# Side-chain preferences at the interface between a minibinder and a Shewanella integrase

The target is a site-specific integrase from Shewanella pealeana, or possibly one domain of it. The site is a largely helical surface bordered by loops, where hydrophobic side chains lie among polar and acidic ones.

Target sequence: MITVCIYSFGSREAPIKKLSFIEAIREQIRVRHYSLQTEKSYLYWARYLIRYSQVQRARELMPSHIELFLCYLSNQRGVSASTQKQALCALVFAFKHVLGINTDGLNFPYAKAPSRIPQVLYQSV

Starting minibinder, 70 residues: SSGSAAYREKKKLQALEALKRPDNLTEEDIRILAEVFNASFNIIKRLVEEGKRNGLIEKVVEFFRRIILQ

Backbone model:
């Protein structure tokens, strides 16, 4: 289980309690009154990132893990732009609110939205 | 495309060789890794730099190796 330390509001010298990374994400979702469906989605993507990156501790997660993971989703799993956006939202939330890590300036290739005339179709005809 | 699989295998081997010297990854090594991962040069470079900065370069190298060898 990957654990994090949670501070009361970021000004204390010692953590108030220890939670698993997943439990901490769940707590942060619930205090914001997000839906159960959003909770399930965010936890799905957090677990998937952990499996992909194979980190043993949440403190080993770095912003570029998100970028490379999103590239993997787009380029190797072929997920839709909508699915990639869902992953991005979940992981930015987890990094910001649980890890306290700045994710401004993430840069990665977005999954292609279907166009009315895809370039692949032009080239294959 | 007939040489495509051989080319990709050669690049994977080059990447694995570079990963034996994690403290001496060059820009060319990063380009090879980026090609193997089908990711931009800048993403790979940032992950390596973040790994070095946070004392996690060995974890980053292990991650790269596992993805290459999967």

The binder initially lays helix 3 across target M62, S64, H65, E67 and L68, reaching the target's loop at N107 and F108. Helix 4 covers the target from Y52 to M62 and also meets L68, as does helix 2, while the loop after helix 2 touches target N75.

All structures and binding outcomes described here come from computation, and none has been measured. Each mutant makes one swap in the current lead, the best design up to that point, and is compared with it.

## Helices 3 and 4 against the target's helical face

The E50V swap in binder helix 3 brings a large predicted loss. The glutamate lies against target M62 and hydrogen-bonds to the backbone and side chain of target S64. With valine, no reliable complex emerges, plausibly because its short, nonpolar side chain cannot supply those bonds.

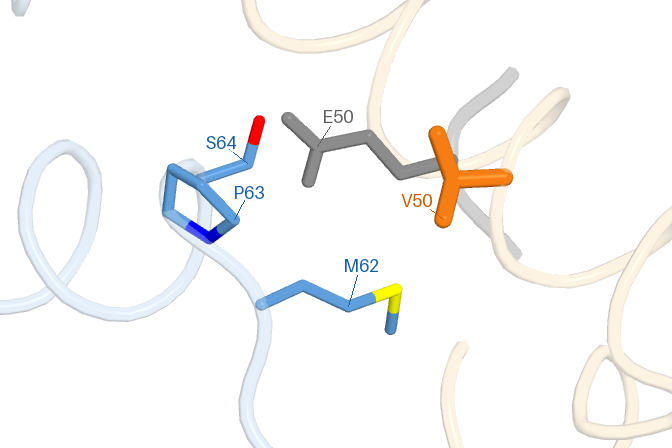
Binder swap E50V is shown with the old side chain in gray, the new one in orange, and target M62, P63 and S64 in blue. These views use one predicted model apiece and draw its polar contacts as dashes; some don't hold up in repeat predictions, and the text doesn't count them.

I44V, in the same helix, ranks worse than the starting design. Isoleucine rests on target L68, whereas valine, one carbon smaller, makes no lasting contact with the target. Binder F63 picks up contact with target H65, but this apparently does not compensate.

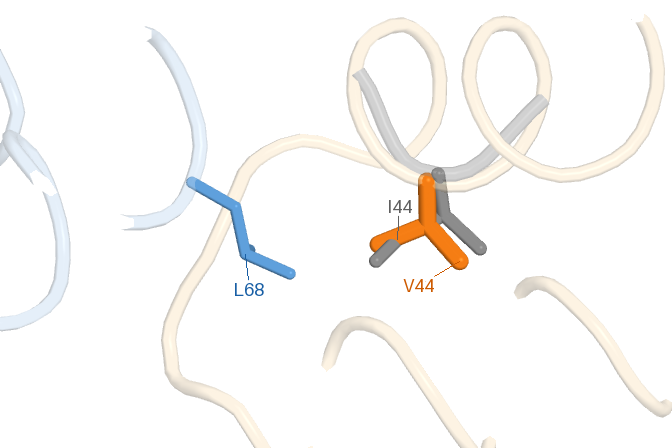
Binder swap I44V appears beside target L68.

Computed binding also goes down with K59L in helix 4. The lysine hydrogen-bonds to target Q56 and lies along target E60, forming a salt bridge with it. Leucine preserves only the packing on E60, which suggests that the charged tip contributes something a hydrocarbon cannot.

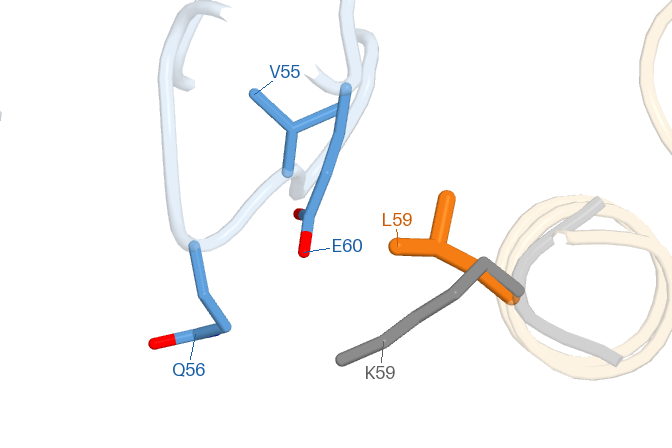
Binder swap K59L is drawn with target V55, Q56 and E60.

The L56G mutant, earlier in helix 4, scores far below the current lead. Leucine nestles against target E60 and M62, and without its side chain the binder cannot be placed with confidence. Lost packing is a likely cause, and glycine's flexibility may also weaken the helix.

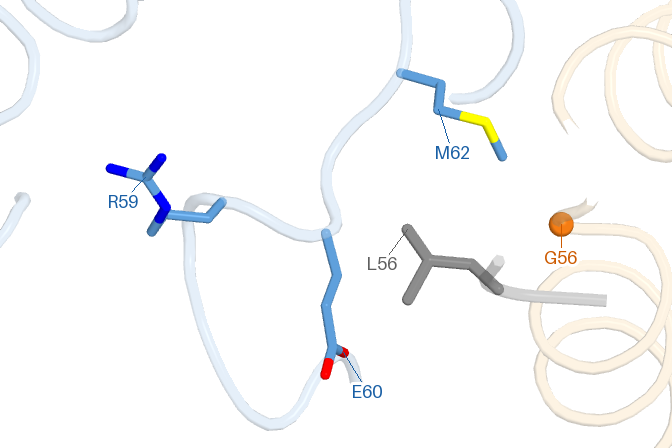
Binder swap L56G is shown near target R59, E60 and M62.

F64Q, also in helix 4, is predicted to be very harmful. The phenylalanine only grazes target L68, yet the glutamine mutant has no dependable binding geometry. The interface contacts do not explain this, although the ring might support the binder's own fold.

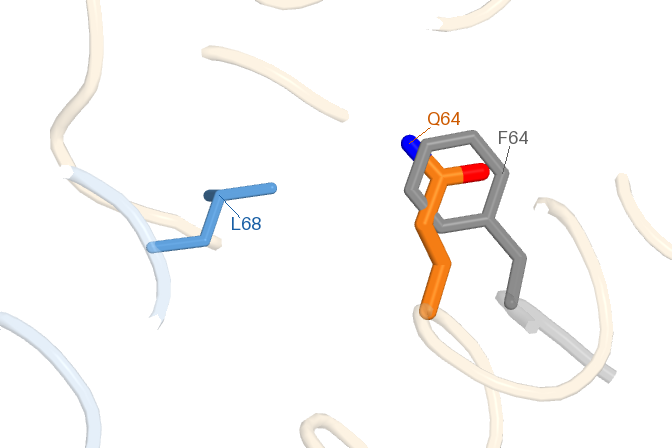
Binder swap F64Q appears with target L68.

With L56R, computed binding goes down sharply. Leucine's contacts with target E60 and M62 again give way to an uncertain placement. Arginine could in principle pair with the target glutamate, but this result and the glycine result together suggest a need for a hydrophobic side chain of moderate size.

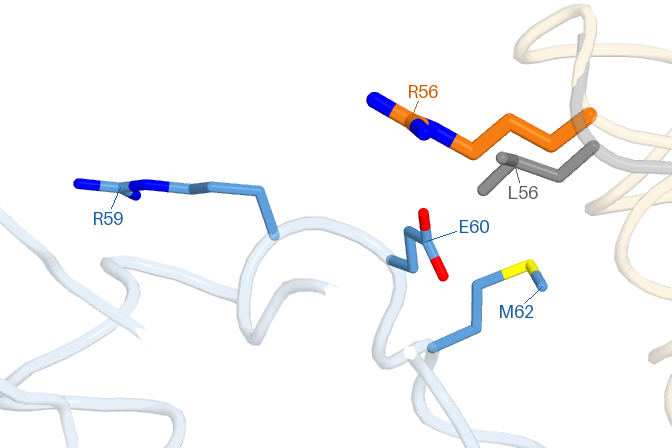
Target R59, E60 and M62 are drawn around binder swap L56R.

Back in helix 3, I43E ranks far worse. Isoleucine sits among target E67, L68 and F108, and the mutant yields no convincing bound arrangement. A carboxylate here would probably be partly buried and repelled by target E67. The starting design therefore remains the current lead.

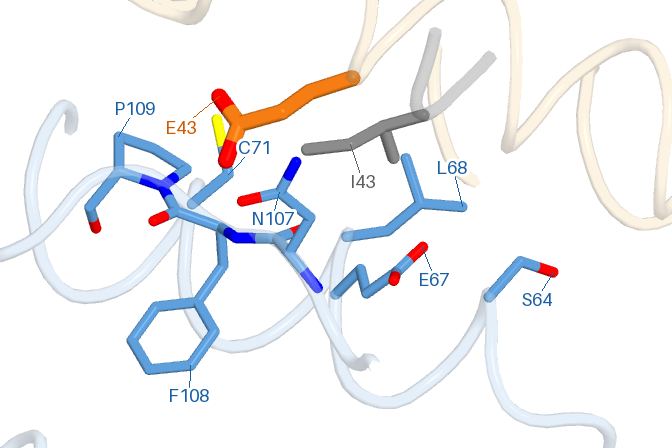
Binder swap I43E is shown among target residues including E67, L68 and F108.

R66K in helix 4 gives a predicted gain and becomes the current lead. Arginine both touches and hydrogen-bonds to target Q54, while lysine keeps the contact without the bond. The contacts offer no clear reason for the gain, though the bond appears dispensable.

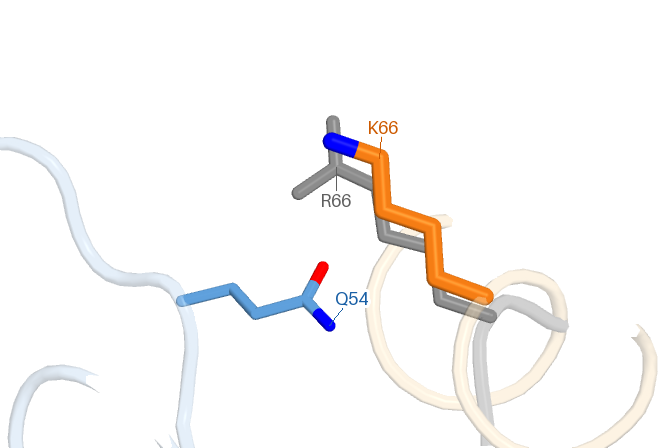
Binder swap R66K is drawn beside target Q54.

Added to R66K, G51A is predicted to be helpful and is also carried forward. Glycine in helix 3 scarcely reaches target M62, but alanine's methyl group settles against it. The benefit may come from this hydrophobic contact, from alanine's stronger preference for helices, or from both.

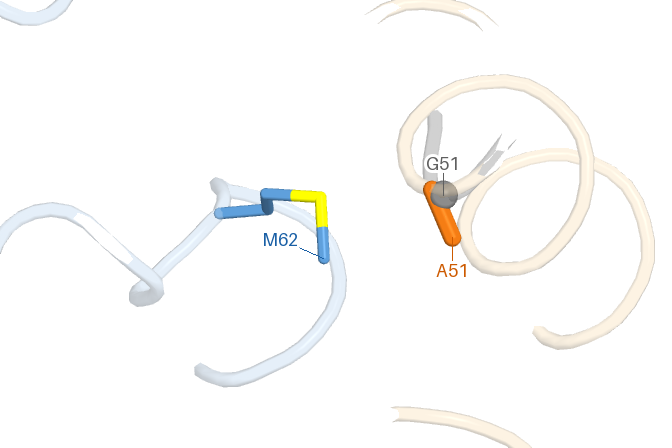
Binder swap G51A appears next to target M62.

## The binder loop beside target N75

The N38V mutant scores far below the current lead. Valine retains the asparagine's packing and backbone hydrogen bond with target N75 and adds contact with target Q76. Elsewhere, however, binder I44, L47 and I67 lose touch with target L68, H65 and Y52, respectively. Asparagine tolerates backbone conformations that β-branched valine disfavors, so the swap may reshape the loop and disturb the seating of the helices.

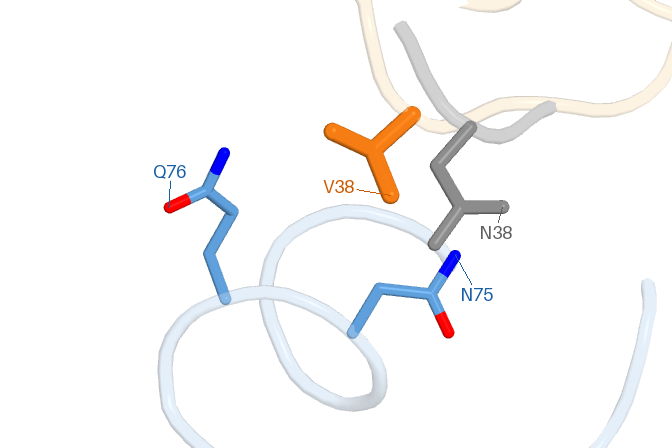
Binder swap N38V is shown with target N75 and Q76.

## The patch around target E60, M62 and S64

Reversing a charge with E50K causes a large predicted loss. The glutamate's contacts with target M62 and S64 are replaced by a salt bridge from lysine to target E67, and the binder shifts. Binder I43 leaves target E67 and L68 for P109, and binder I44 also loses target L68, while binder L47 and F63 gain target E67 and H65, respectively. The new ion pair seems a poor exchange for the bonds to S64 and the original packing.

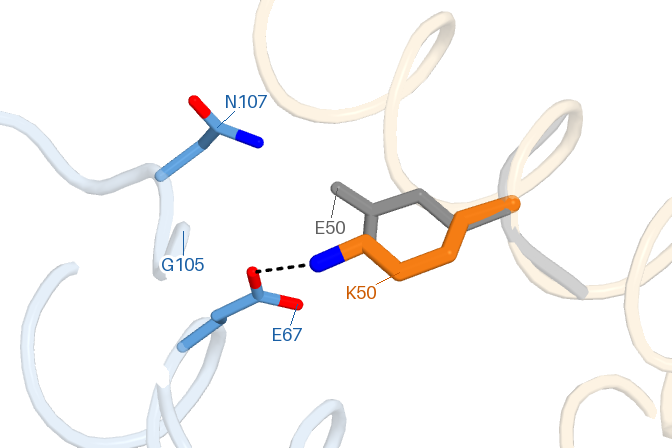
Binder swap E50K is shown with target E67, G105 and N107, with the old binder superimposed on the new pose.

L56Q ranks far worse than the current lead. Like leucine, the glutamine lies against target E60 and M62, and it even adds a hydrogen bond to the E60 backbone, so the contacts alone do not account for the result. Taken with glycine and arginine, it suggests that this position needs nonpolar bulk, and that stripping water from an amide costs more than the bond returns.

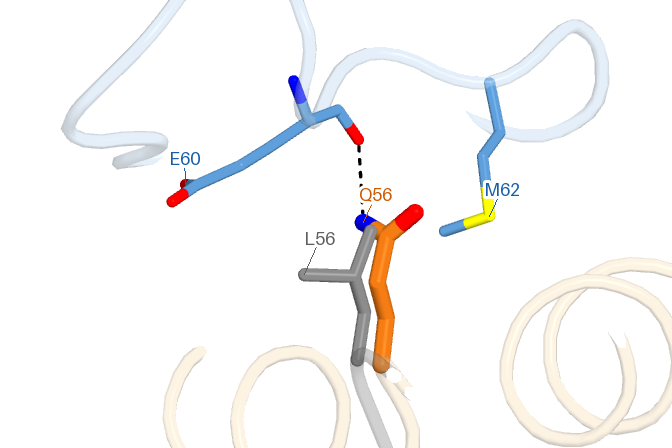
Binder swap L56Q appears alongside target E60 and M62.

Computed binding goes down steeply with K59T. In the current lead, lysine packs against target E60 and forms a salt bridge to it, whereas threonine hardly reaches it. A new contact between binder F63 and target Q54 does not offset this. Leucine keeps the packing and suffers a smaller predicted loss, so both length and charge probably matter.

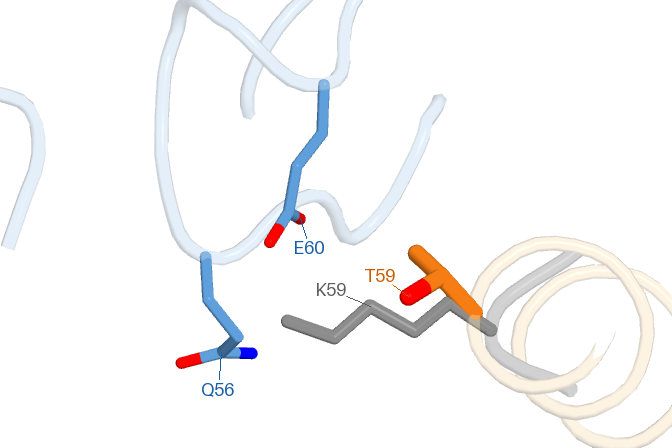
Binder swap K59T is drawn with target Q56 and E60.

## The binder loop and the surface around target L68 and C71

S40P scores above the current lead and is kept, joining R66K and G51A. Serine, in the loop before helix 3, has no persistent partner on the target, while proline fits against target C71 and P109. Binder F37 also gains a backbone hydrogen bond to target Q76, although binder I67 loses target Y52. Proline plausibly helps by adding nonpolar surface and restraining the loop in a suitable shape.

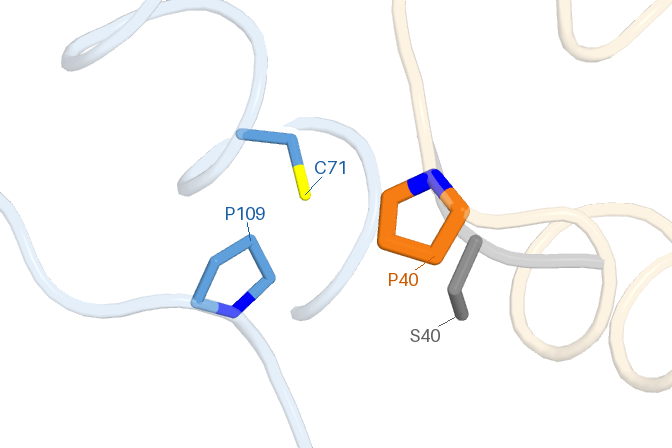
Binder swap S40P is shown with target C71 and P109.

At the neighboring loop position, A39Y is predicted to be very harmful. Alanine rests on target C71. Tyrosine keeps that contact, reaches target L68 and Y72, and hydrogen-bonds to target Y52. Meanwhile, binder F37 and I44 lose target L68, and binder L47 loses target H65. The large ring seems to win its contacts by displacing better ones.

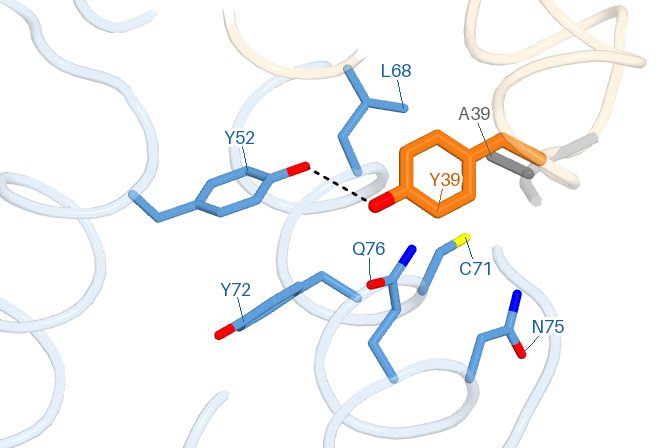
Binder swap A39Y appears among target residues including Y52, L68, C71 and Y72.

F37V in helix 2 produces a predicted loss. Phenylalanine leans on target L68 and makes a backbone hydrogen bond to target Q76, whereas valine merely brushes Q76. The smaller side chain probably cannot span the distance to L68, and the backbone may move in response.

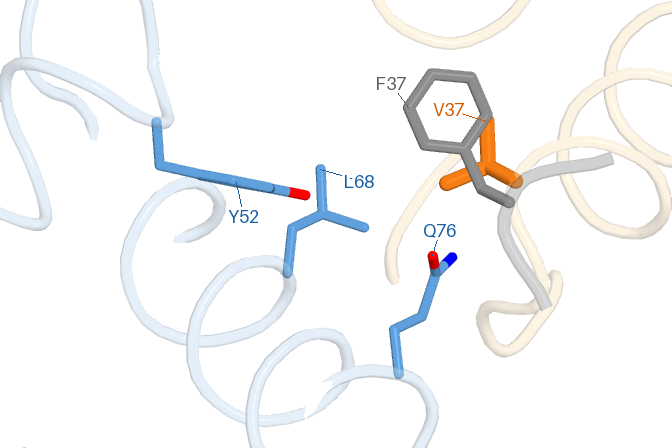
Binder swap F37V is drawn with target Y52, L68 and Q76.

In helix 4, F63L ranks far worse. Phenylalanine spans target Y52, S53 and L68, but leucine reaches only Y52 and S53. Binder F37 and I44 also come away from target L68, and F37 loses its bond to target Q76. Hydrophobicity alone appears insufficient, and the ring's size and shape may hold this whole cluster in place.

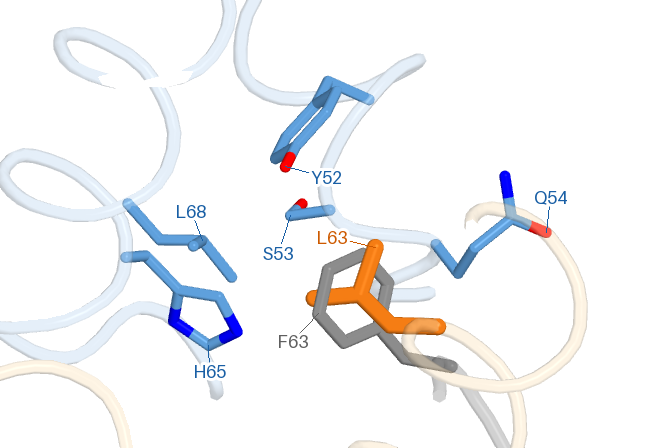
Binder swap F63L is shown with target Y52, S53, Q54, H65 and L68.

## Helix 3 along target S64 and E67

The conservative swap E50D scores below the current lead. Aspartate keeps a hydrogen bond to target S64 but loses glutamate's bond to the S64 backbone and its packing on target M62. Binder A51 loses M62 as well. Because the predicted loss is milder than with valine or lysine, the carboxylate seems valuable in itself, with glutamate's extra length positioning it better.

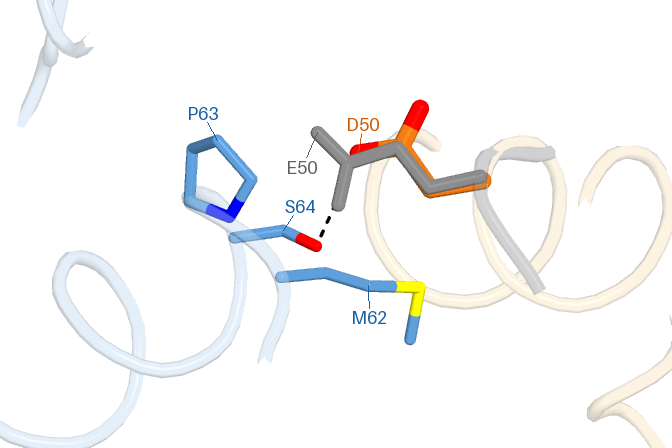
Binder swap E50D appears beside target M62, P63 and S64.

A large predicted loss follows I43K. Lysine keeps isoleucine's contacts with target E67 and F108 but trades target L68 for C71 and P109, adding a salt bridge to E67 and a hydrogen bond to the target N107 backbone. Binder R46 loses its own bond to that backbone, and binder F37 and F63 leave target L68, although binder L47 gains it. Since glutamate also fares badly, the position appears to favor hydrophobic packing over either charge.

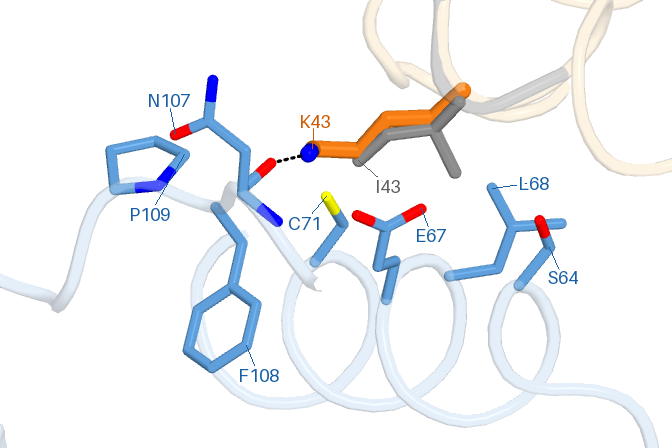
Binder swap I43K is drawn among target residues including E67, L68, C71, N107, F108 and P109.

## The interface as a whole

The best design combines R66K, G51A and S40P. It ranks far better than the starting design, and its interface is predicted with confidence.

Final sequence: SSGSAAYREKKKLQALEALKRPDNLTEEDIRILAEVFNAPFNIIKRLVEEAKRNGLIEKVVEFFRKIILQ

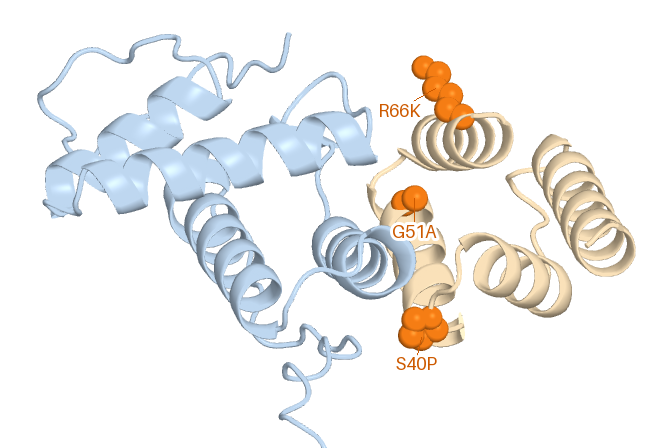
The final complex is shown with the target in pale blue, the binder in pale orange, and the side chains that differ from the start as orange spheres.

The predictions favor a hydrophobic cluster around target L68, supplied by phenylalanines at binder positions 37 and 63 and isoleucines at 43 and 44. Against target M62 they favor leucine at binder position 56 and alanine at 51. In the binder loop they prefer asparagine at 38, a small residue at 39 and proline at 40. Binder F64 is also worth retaining, despite its marginal contact.

The favored polar side chains combine suitable chemistry with reach: binder E50 bonds to target S64, and binder K59 pairs with target E60. Lysine is preferred to arginine at binder position 66. Binder R46 engages target E67 and N107, but no swap tests its contribution.

The predictions argue against shortening the side chains that carry these contacts, placing charge at binder position 43 or polarity at 56, and introducing valine at 38 or a bulky ring at 39. On this surface, a new hydrogen bond or salt bridge is not expected to improve binding when it comes at the expense of the hydrophobic packing around target L68 and M62.